The target is ErpA, an iron-sulfur cluster insertion protein from Buchnera aphidicola subsp. Acyrthosiphon pisum. The site combines a largely hydrophobic helical surface with a neighboring acidic loop, and the binder is a helical minibinder of 93 residues.

Target sequence: MENAFKSHLQFTEKAIKKIKNLIEIEKNHDLKLRIYINGGGCSGFQYQFIFDTSINEDDIIITQSEVSLIIDPISLQYLYGGQIDYLENLEGSKFIVSNPNAKNTCGCGSSFSI

Starting binder sequence: GSEEGARAFLALLKANGVVLSPEEEAELSRRRQRFIRRNAERFRALKGPAEVALFMMFQMFNALQSLPVIKRMSEAERERLLRDFREKRREIQ

A model of the two together, with the target as the first chain:
């Protein structure tokens, strides 16, 4: 059964391509991309992208094009409706969350801006 | 808070005609309690009971997906539950 939240947090083609490349380099097809959002102050946000093979009881797993995202329910609340993207530019390369329909958000005890 | 989120989710199930067996209710409750314990520090850092309620609703909806009750629901019933979940999320947010 596909996860019910799949349509509300997705990878871009760039992100999928990058993750597949990293999995191939590491020769470990069990690797999944974990996202963790820690609550921050209203002026900022914190998130991390971590490759992981471990799955916790309450993790939500979203699979797209044979690539899997792992996210806990707390982090999912903040990222719901967004996309996982990969940026490459002159300043570097990184995974980001992008949400073309979102405005800056501030939660009680946490916030982040795009 | 966490109790408010649990009550909201259970009310959503009832409104959608979802009936849990006693074993399913117990499993959902045990998973909820473990989730609260594992995340106690993050919960204490939060100021808003609405945010905690939303965290609980996401956890409980995710836990529901692993219970036998999902096999007893039609596709249309599952889609309606997800739609109503999204509506409730927007109301709380």
């Amino acid at each position: 059964m596909e996860n019910a939240f799949k349509s509300h947090l997705q990878f871009t083609e760039k992100a999928i391509k990058k993750i597949k490349n990293l999995i191939e380099i590491e020769k470990n097809h069990d690797l999944k991309l974990r996202i963790y959002i820690n609550g921050g102050g209203c002026s900022g946000f914190q998130y991390q992208f971590i490759f992981d093979t471990s799955i916790n009881e309450d993790d939500i797993i979203i699979t797209q094009s044979e690539v899997s995202l792992i996210i806990d329910p707390i982090s999912l609340q903040y990222l719901y409706g967004g996309q996982i993207d990969y940026l490459e530019n002159l300043e570097g390369s990184k995974f980001i969350v992008s949400n073309p329909n979102a405005k800056n958000t501030c939660g009680c005890g946490s916030s982040f801006s795009i | 808070g966490s109790e408010e989120g649990a009550r909201a989710f259970l009310a959503l199930l009832k409104a959608n005609g979802v009936v849990l067996s006693p074993e399913e209710e117990a499993e959902l409750s045990r998973r909820r309690q473990r989730f609260i314990r594992r995340n106690a520090e993050r919960f204490r850092a939060l100021k808003g009971p609405a945010e905690v309620a939303l965290f609980m609703m996401f956890q409980m909806f995710n836990a529901l997906q692993s219970l036998p009750v999902i096999k007893r629901m039609s596709e249309a019933e599952r889609e309606r539950l997800l739609r109503d979940f999204r509506e409730k999320r927007r109301e709380i947010q």

Every structure and binding outcome described here is computed, not measured.

At the center of the site, the target helix from Pro73 to Tyr78 meets the binder's second and third helices. On one side, target Glu57, Asp58 and Asp72 pair with binder arginines. On the other, target Phe5, His8 and Tyr80 meet the binder's fifth helix. Each step makes one or more substitutions in the best binder so far, called the baseline, and is judged against it.

## Step 1: Ser2→Tyr

Binder Ser2, in the first helix, has no lasting contact with the target. Is the Ser2→Tyr variant predicted to be a stronger binder than the baseline, or a weaker one?

Neither; it is predicted to bind about equally well. The tyrosine also finds no steady partner, which probably explains the result, although a few contacts appear elsewhere. The starting design remains the baseline.

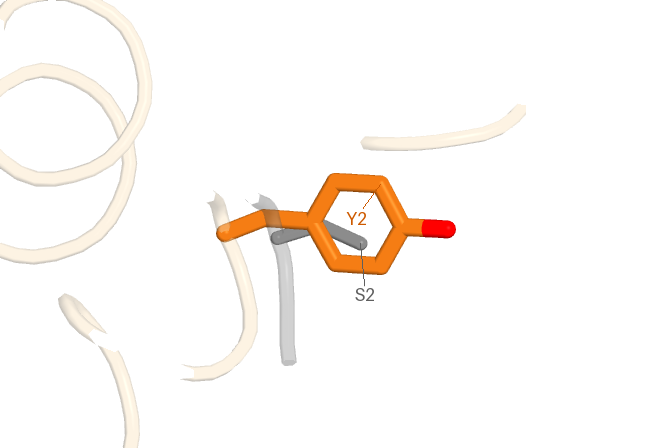
Ser2→Tyr, with the old side chain gray and the new one orange; target residues, blue in close-ups, are too distant to be drawn here. The close-ups each come from a single predicted structure, whose polar contacts are dashed; only those that persist from model to model count as bonds in the text.

## Step 2: Phe43→Leu/Arg86→Asp

Binder Phe43, in the second helix, rests on target Ile74, while binder Arg86, in the fifth, lies against target His8 and Tyr80. What is the predicted binding consequence of Phe43→Leu/Arg86→Asp?

Improvement. The leucine keeps the contact with target Ile74, and the aspartate hydrogen-bonds to target His8 and Tyr80 while still touching the tyrosine. A carboxylate is a good acceptor for both side chains, making these bonds a plausible cause, but neither substitution is tested alone. Both enter the baseline.

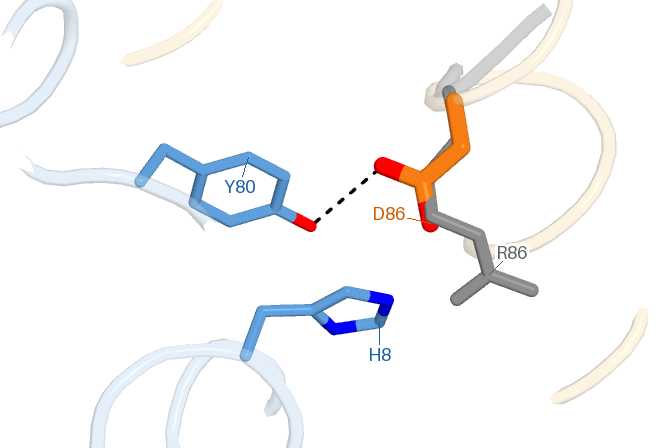
Arg86→Asp, with target His8 and Tyr80.

## Step 3: Glu51→Ser/Asn62→Leu

Both positions are in the binder's third helix. Glu51 touches and hydrogen-bonds to target Tyr78, and its backbone bonds to target Gln77. Binder Asn62 hydrogen-bonds to target Asn3 and the backbone of target Asp58 and Asp59, and touches target Ile60. Does Glu51→Ser/Asn62→Leu leave predicted binding unchanged?

No, predicted binding falls sharply. The serine has no stable contact, and the leucine sits against target Phe5, Ile60 and Pro73 without the asparagine's hydrogen bonds. Binder Gln65 also loses its hold on target Asn3 and Ala4. Added hydrophobic contact probably cannot repay the lost polar bonds, though the blame cannot be divided between the substitutions. Neither is kept.

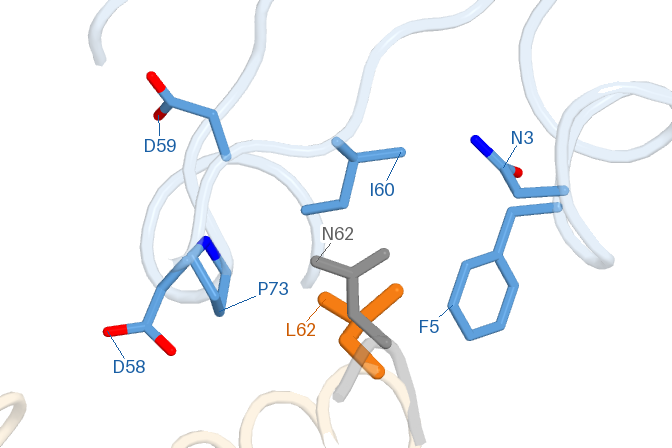
Asn62→Leu, with target Asn3, Phe5, Asp58, Asp59, Ile60 and Pro73.

## Step 4: Leu54→Lys

Binder Leu54, in the third helix, only grazes target Gln77. Up, down or flat: how does Leu54→Lys affect computed binding?

Flat. The lysine settles against target Gln77, while nearby contacts are both gained and lost. That a charged side chain can stand in for a hydrophobic one suggests a partly exposed, undemanding position. The baseline stays as it is.

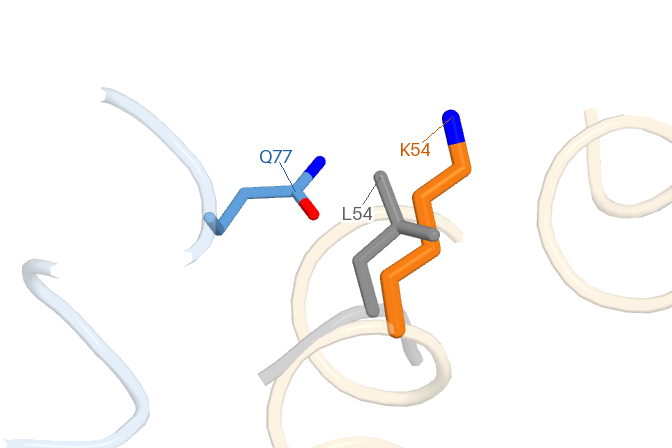
Leu54→Lys, with target Gln77.

## Step 5: Glu51→Phe/Phe55→Leu

Binder Glu51 hydrogen-bonds to target Tyr78 and, through its backbone, to target Gln77. One turn along the third helix, binder Phe55 leans on target Ile74. Is this binder predicted to be improved by Glu51→Phe/Phe55→Leu?

It appears not; modelled binding worsens. The new phenylalanine keeps the backbone bond but leaves target Tyr78 for Ile114. The leucine touches target Pro73 and Ile74, and its backbone bonds to target Gln77. Meanwhile, binder Phe58 gains target Ile60 but loses Gln77 and Tyr80. The pair may unsettle the central packing, and it is not carried forward.

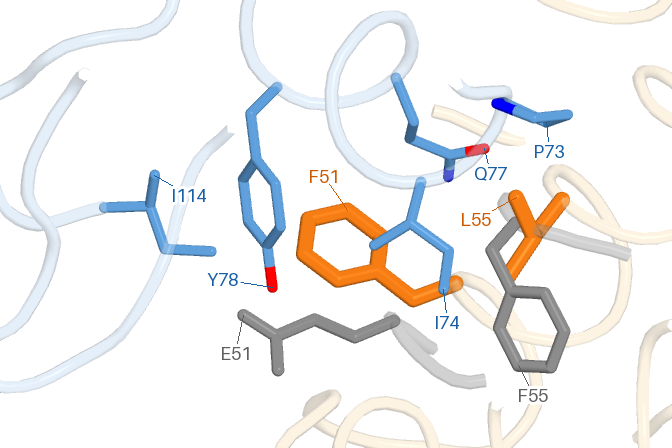
Glu51→Phe/Phe55→Leu, with target Pro73, Ile74, Gln77, Tyr78 and Ile114.

## Step 6: Phe55→Ala/Asp84→Lys

Binder Phe55 contacts target Ile74, whereas binder Asp84, in the fifth helix, has no regular partner on the target. Should the Phe55→Ala/Asp84→Lys variant be expected to bind more strongly than the baseline, or more weakly?

More strongly, by prediction. The alanine still reaches target Ile74, and the lysine makes no steady contact. Binder Arg31 gains a salt bridge to target Glu57, although binder Glu51 lets go of target Tyr78. The aromatic ring seems dispensable, and the added positive charge might suit the acidic site from a distance, but the contacts do not reveal which substitution matters. Both join the baseline.

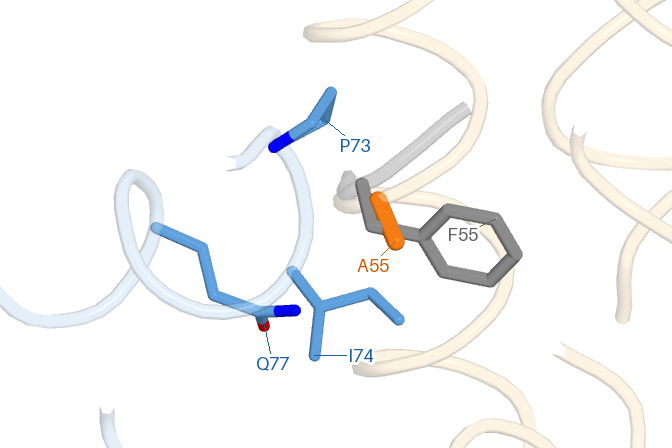
Phe55→Ala, with target Pro73, Ile74 and Gln77.

## Step 7: Phe61→Tyr/Asp86→Ser

Binder Phe61, in the third helix, covers target Ala4 and Phe5, and binder Asp86 hydrogen-bonds to target His8 and Tyr80. What verdict describes the computed effect of Phe61→Tyr/Asp86→Ser on binding?

None. The tyrosine retains target Phe5 but not Ala4, and the serine bonds to target Tyr80 but not His8. A small polar residue that reaches target Tyr80 may therefore be enough at binder position 86. The baseline is unchanged.

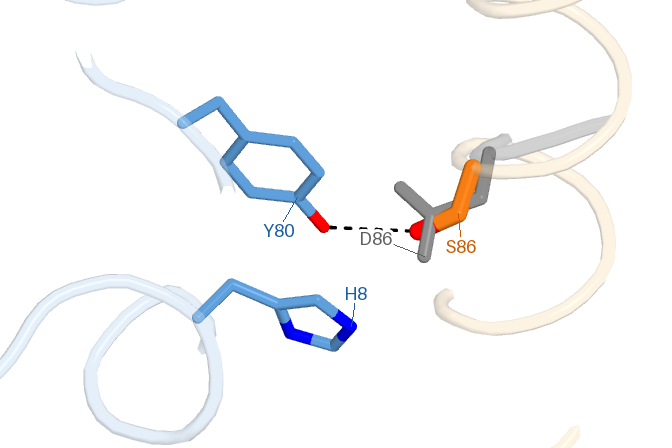
Asp86→Ser, with target His8 and Tyr80.

## Step 8: Ala55→Ile/Arg89→Val

Binder Ala55 touches target Ile74, and binder Arg89, in the fifth helix, lies along target Tyr80. Does Ala55→Ile/Arg89→Val leave modelled binding unchanged?

Yes, essentially unchanged. The isoleucine spreads across target Pro73, Ile74 and Gln77, and the valine maintains contact with target Tyr80. Binder position 55 apparently has room for more than a methyl group, and the arginine may contribute mainly through its hydrocarbon stem. Neither substitution is adopted.

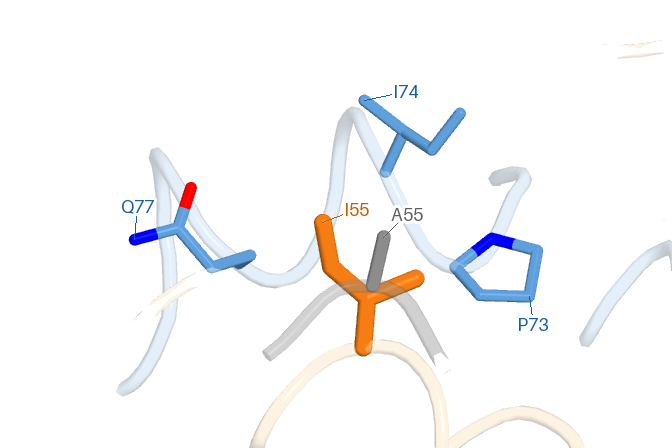
Ala55→Ile, with target Pro73, Ile74 and Gln77.

## Step 9: Asn62→His

Binder Asn62 bonds to the backbone of target Asp58 and Asp59 and rests on target Ile60. With Asn62→His, is predicted binding up, down or flat?

Flat. The histidine lies against the same residues and keeps the bond to the backbone of target Asp59. Unlike the leucine of step 3, it can donate a hydrogen bond to this loop, which may be why it is tolerated. The baseline keeps its asparagine.

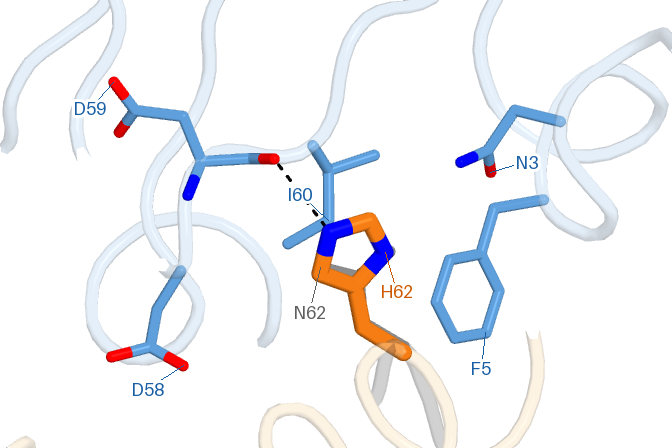
Asn62→His, with target Asn3, Phe5, Asp58, Asp59 and Ile60.

## Step 10: Leu82→Thr

Binder Leu82, in the fifth helix, sits against target Phe5 and His8. Does Leu82→Thr improve predicted binding?

It appears not; the prediction hardly moves. The shorter threonine gives up those contacts and merely brushes target Ala4. Either the leucine contributes little, or gains elsewhere, such as binder Arg78 meeting target Met1, compensate. The leucine stays.

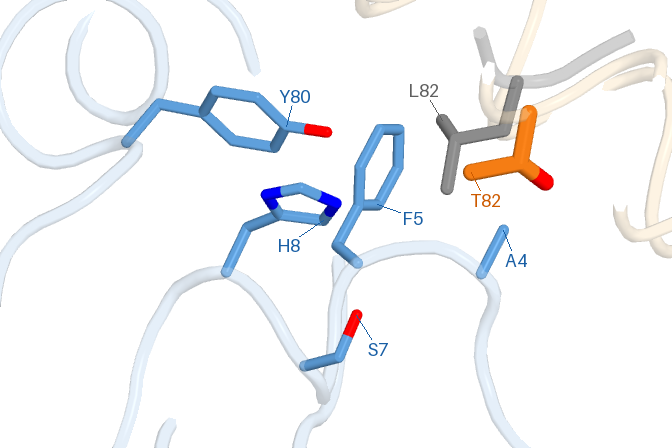
Leu82→Thr, with target Ala4, Phe5, Ser7, His8 and Tyr80.

## Step 11: Leu43→Tyr/Leu82→Met

Binder Leu43 touches target Ile74, and binder Leu82 touches target Phe5 and His8. Which better describes the Leu43→Tyr/Leu82→Met variant as modelled: stronger than the baseline, or weaker?

Neither; its expected binding is equivalent. The tyrosine stays on target Ile74, and the flexible methionine reaches target Phe5 and Tyr80. Both positions seem to accept varied shapes, which cautions against crediting step 2 to the removal of an aromatic ring. The baseline holds.

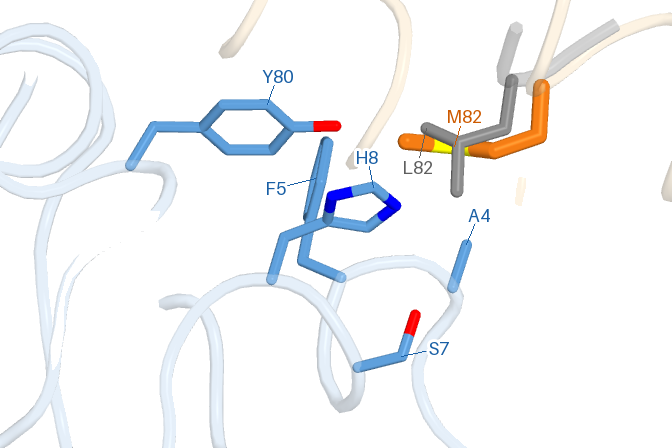
Leu82→Met, with target Ala4, Phe5, Ser7, His8 and Tyr80.

## Step 12: Asn62→Gln/Lys88→Ala

Binder Asn62 holds the backbone of the target's acidic loop, while binder Lys88, in the fifth helix, has no persistent target contact. What effect is Asn62→Gln/Lys88→Ala predicted to have on binding?

None. The glutamine hydrogen-bonds to target Asn3 and the backbone of Asp59, and touches target Asp58 and Ile60. The alanine finds no steady partner. The longer amide probably does much the same job as the shorter one. Neither substitution is retained.

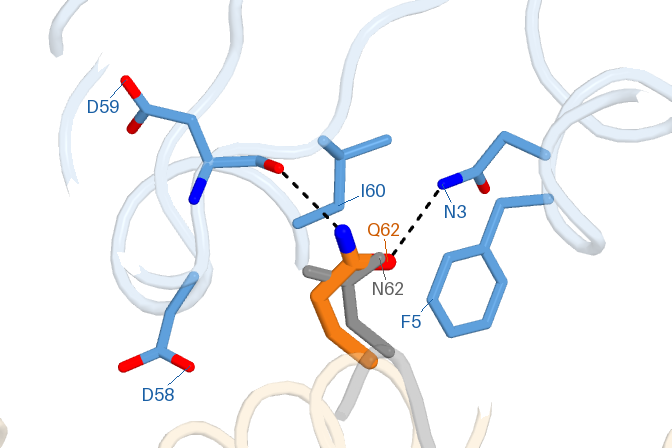
Asn62→Gln, with target Asn3, Phe5, Asp58, Asp59 and Ile60.

## Step 13: Gln59→His

Binder Gln59, in the third helix, hydrogen-bonds to target Asp58 and lies against both it and target Pro73. Is computed binding the same after Gln59→His?

No, computed binding rises slightly. The histidine keeps only the contact with target Pro73. Binder Arg38 gains a salt bridge to target Asp58 and binder Gln65 engages target Ala4, while binder Arg31 loses its salt bridges. A flat ring may fit well against proline, but these mixed changes do not clearly explain the small gain. The variant becomes the baseline.

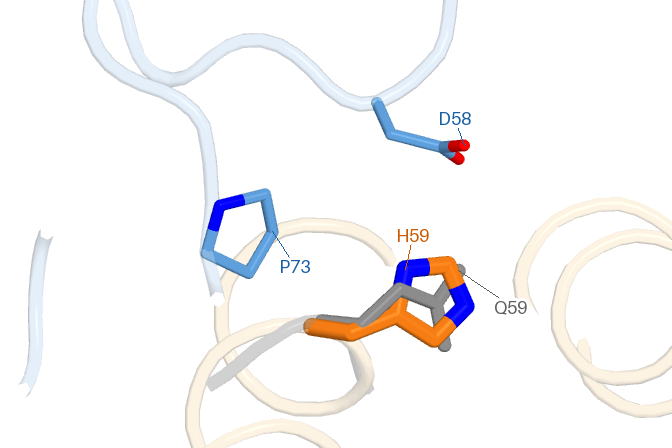
Gln59→His, with target Asp58 and Pro73.

## Step 14: Leu46→Ile/Phe58→Trp

Binder Leu46, in the loop after the second helix, contacts target Ile74 and Tyr78. Binder Phe58, in the third helix, nestles among target Phe5, Pro73, Leu76, Gln77 and Tyr80. Does Leu46→Ile/Phe58→Trp send predicted binding up, send it down or leave it flat?

Down. The tryptophan keeps those neighbors and adds target His8, but the isoleucine only skims its partners, and hydrogen bonds to target Asn3, Ala4 and Gln77 disappear elsewhere. The larger ring may displace the helix, or the isoleucine's branching may shorten its reach; this step cannot separate the two. Both are dropped.

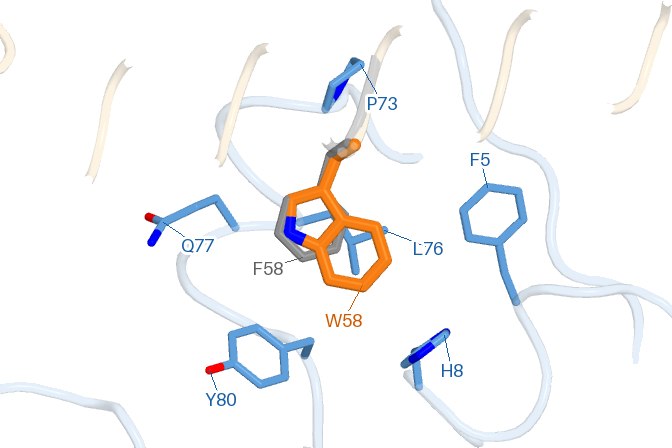
Phe58→Trp, with target Phe5, His8, Pro73, Leu76, Gln77 and Tyr80.

## Step 15: Ala55→Pro

Binder Ala55, in the third helix, rests against target Ile74. Is the binder expected to benefit from Ala55→Pro?

It appears not; predicted binding stays about the same. The proline touches target Ile74 and Gln77, while binder Leu46 loses target Ile74. Proline often strains a helix, but its compact nonpolar ring seems to be accommodated here. The baseline keeps its alanine.

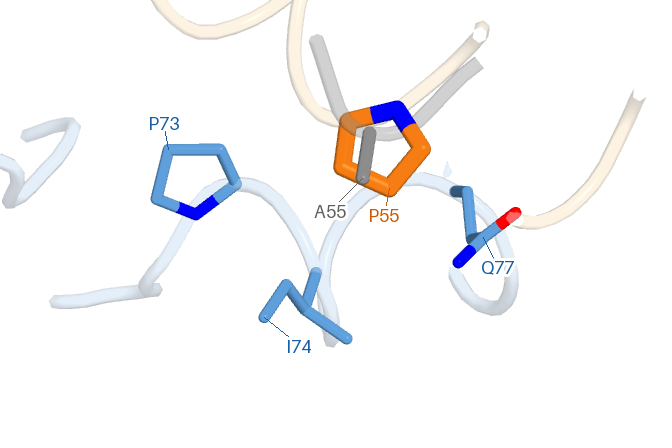
Ala55→Pro, with target Pro73, Ile74 and Gln77.

## What the target wants

The best design is the variant from step 13, which carries Phe43→Leu/Phe55→Ala/Gln59→His/Asp84→Lys/Arg86→Asp. It is predicted to bind far better than the start, and its interface is modelled with confidence.

Final binder sequence: GSEEGARAFLALLKANGVVLSPEEEAELSRRRQRFIRRNAERLRALKGPAEVALAMMFHMFNALQSLPVIKRMSEAERERLLRKFDEKRREIQ

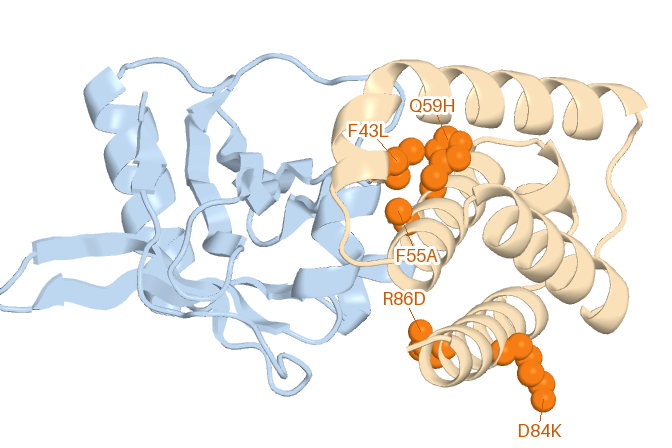
The whole final complex, with the target pale blue, the binder pale orange and the side chains that differ from the start as orange spheres.

The predictions favor a hydrophobic center with polar partners around it. Binder Phe58 bridges target Phe5 and the stretch from Pro73 to Tyr80. Binder Phe35, Leu43, Leu46 and Ala55 surround target Ile74, and binder Phe61 and Phe85 cover target Phe5. Alanine suffices at binder position 55, and histidine is slightly preferred to glutamine at position 59, beside target Pro73.

Around this center, the favored designs have a hydrogen-bond donor at binder position 62 (asparagine, histidine or glutamine) for the acidic loop's backbone, and a small polar residue at position 86 (aspartate or serine) for target Tyr80. Binder Arg34, Arg38 and Arg42 form salt bridges with the target's Glu57, Asp58 and Asp72, though no step tests replacing them. Binder positions 43, 54, 82 and 89 appear tolerant.

The predictions disfavor replacing binder Glu51 together with a leucine at position 62 or 55, and combining tryptophan at position 58 with isoleucine at 46. These warnings apply to the pairs, since none of their members is tested alone. Together they suggest avoiding extra hydrophobic bulk where it costs existing hydrogen bonds or disturbs the central packing.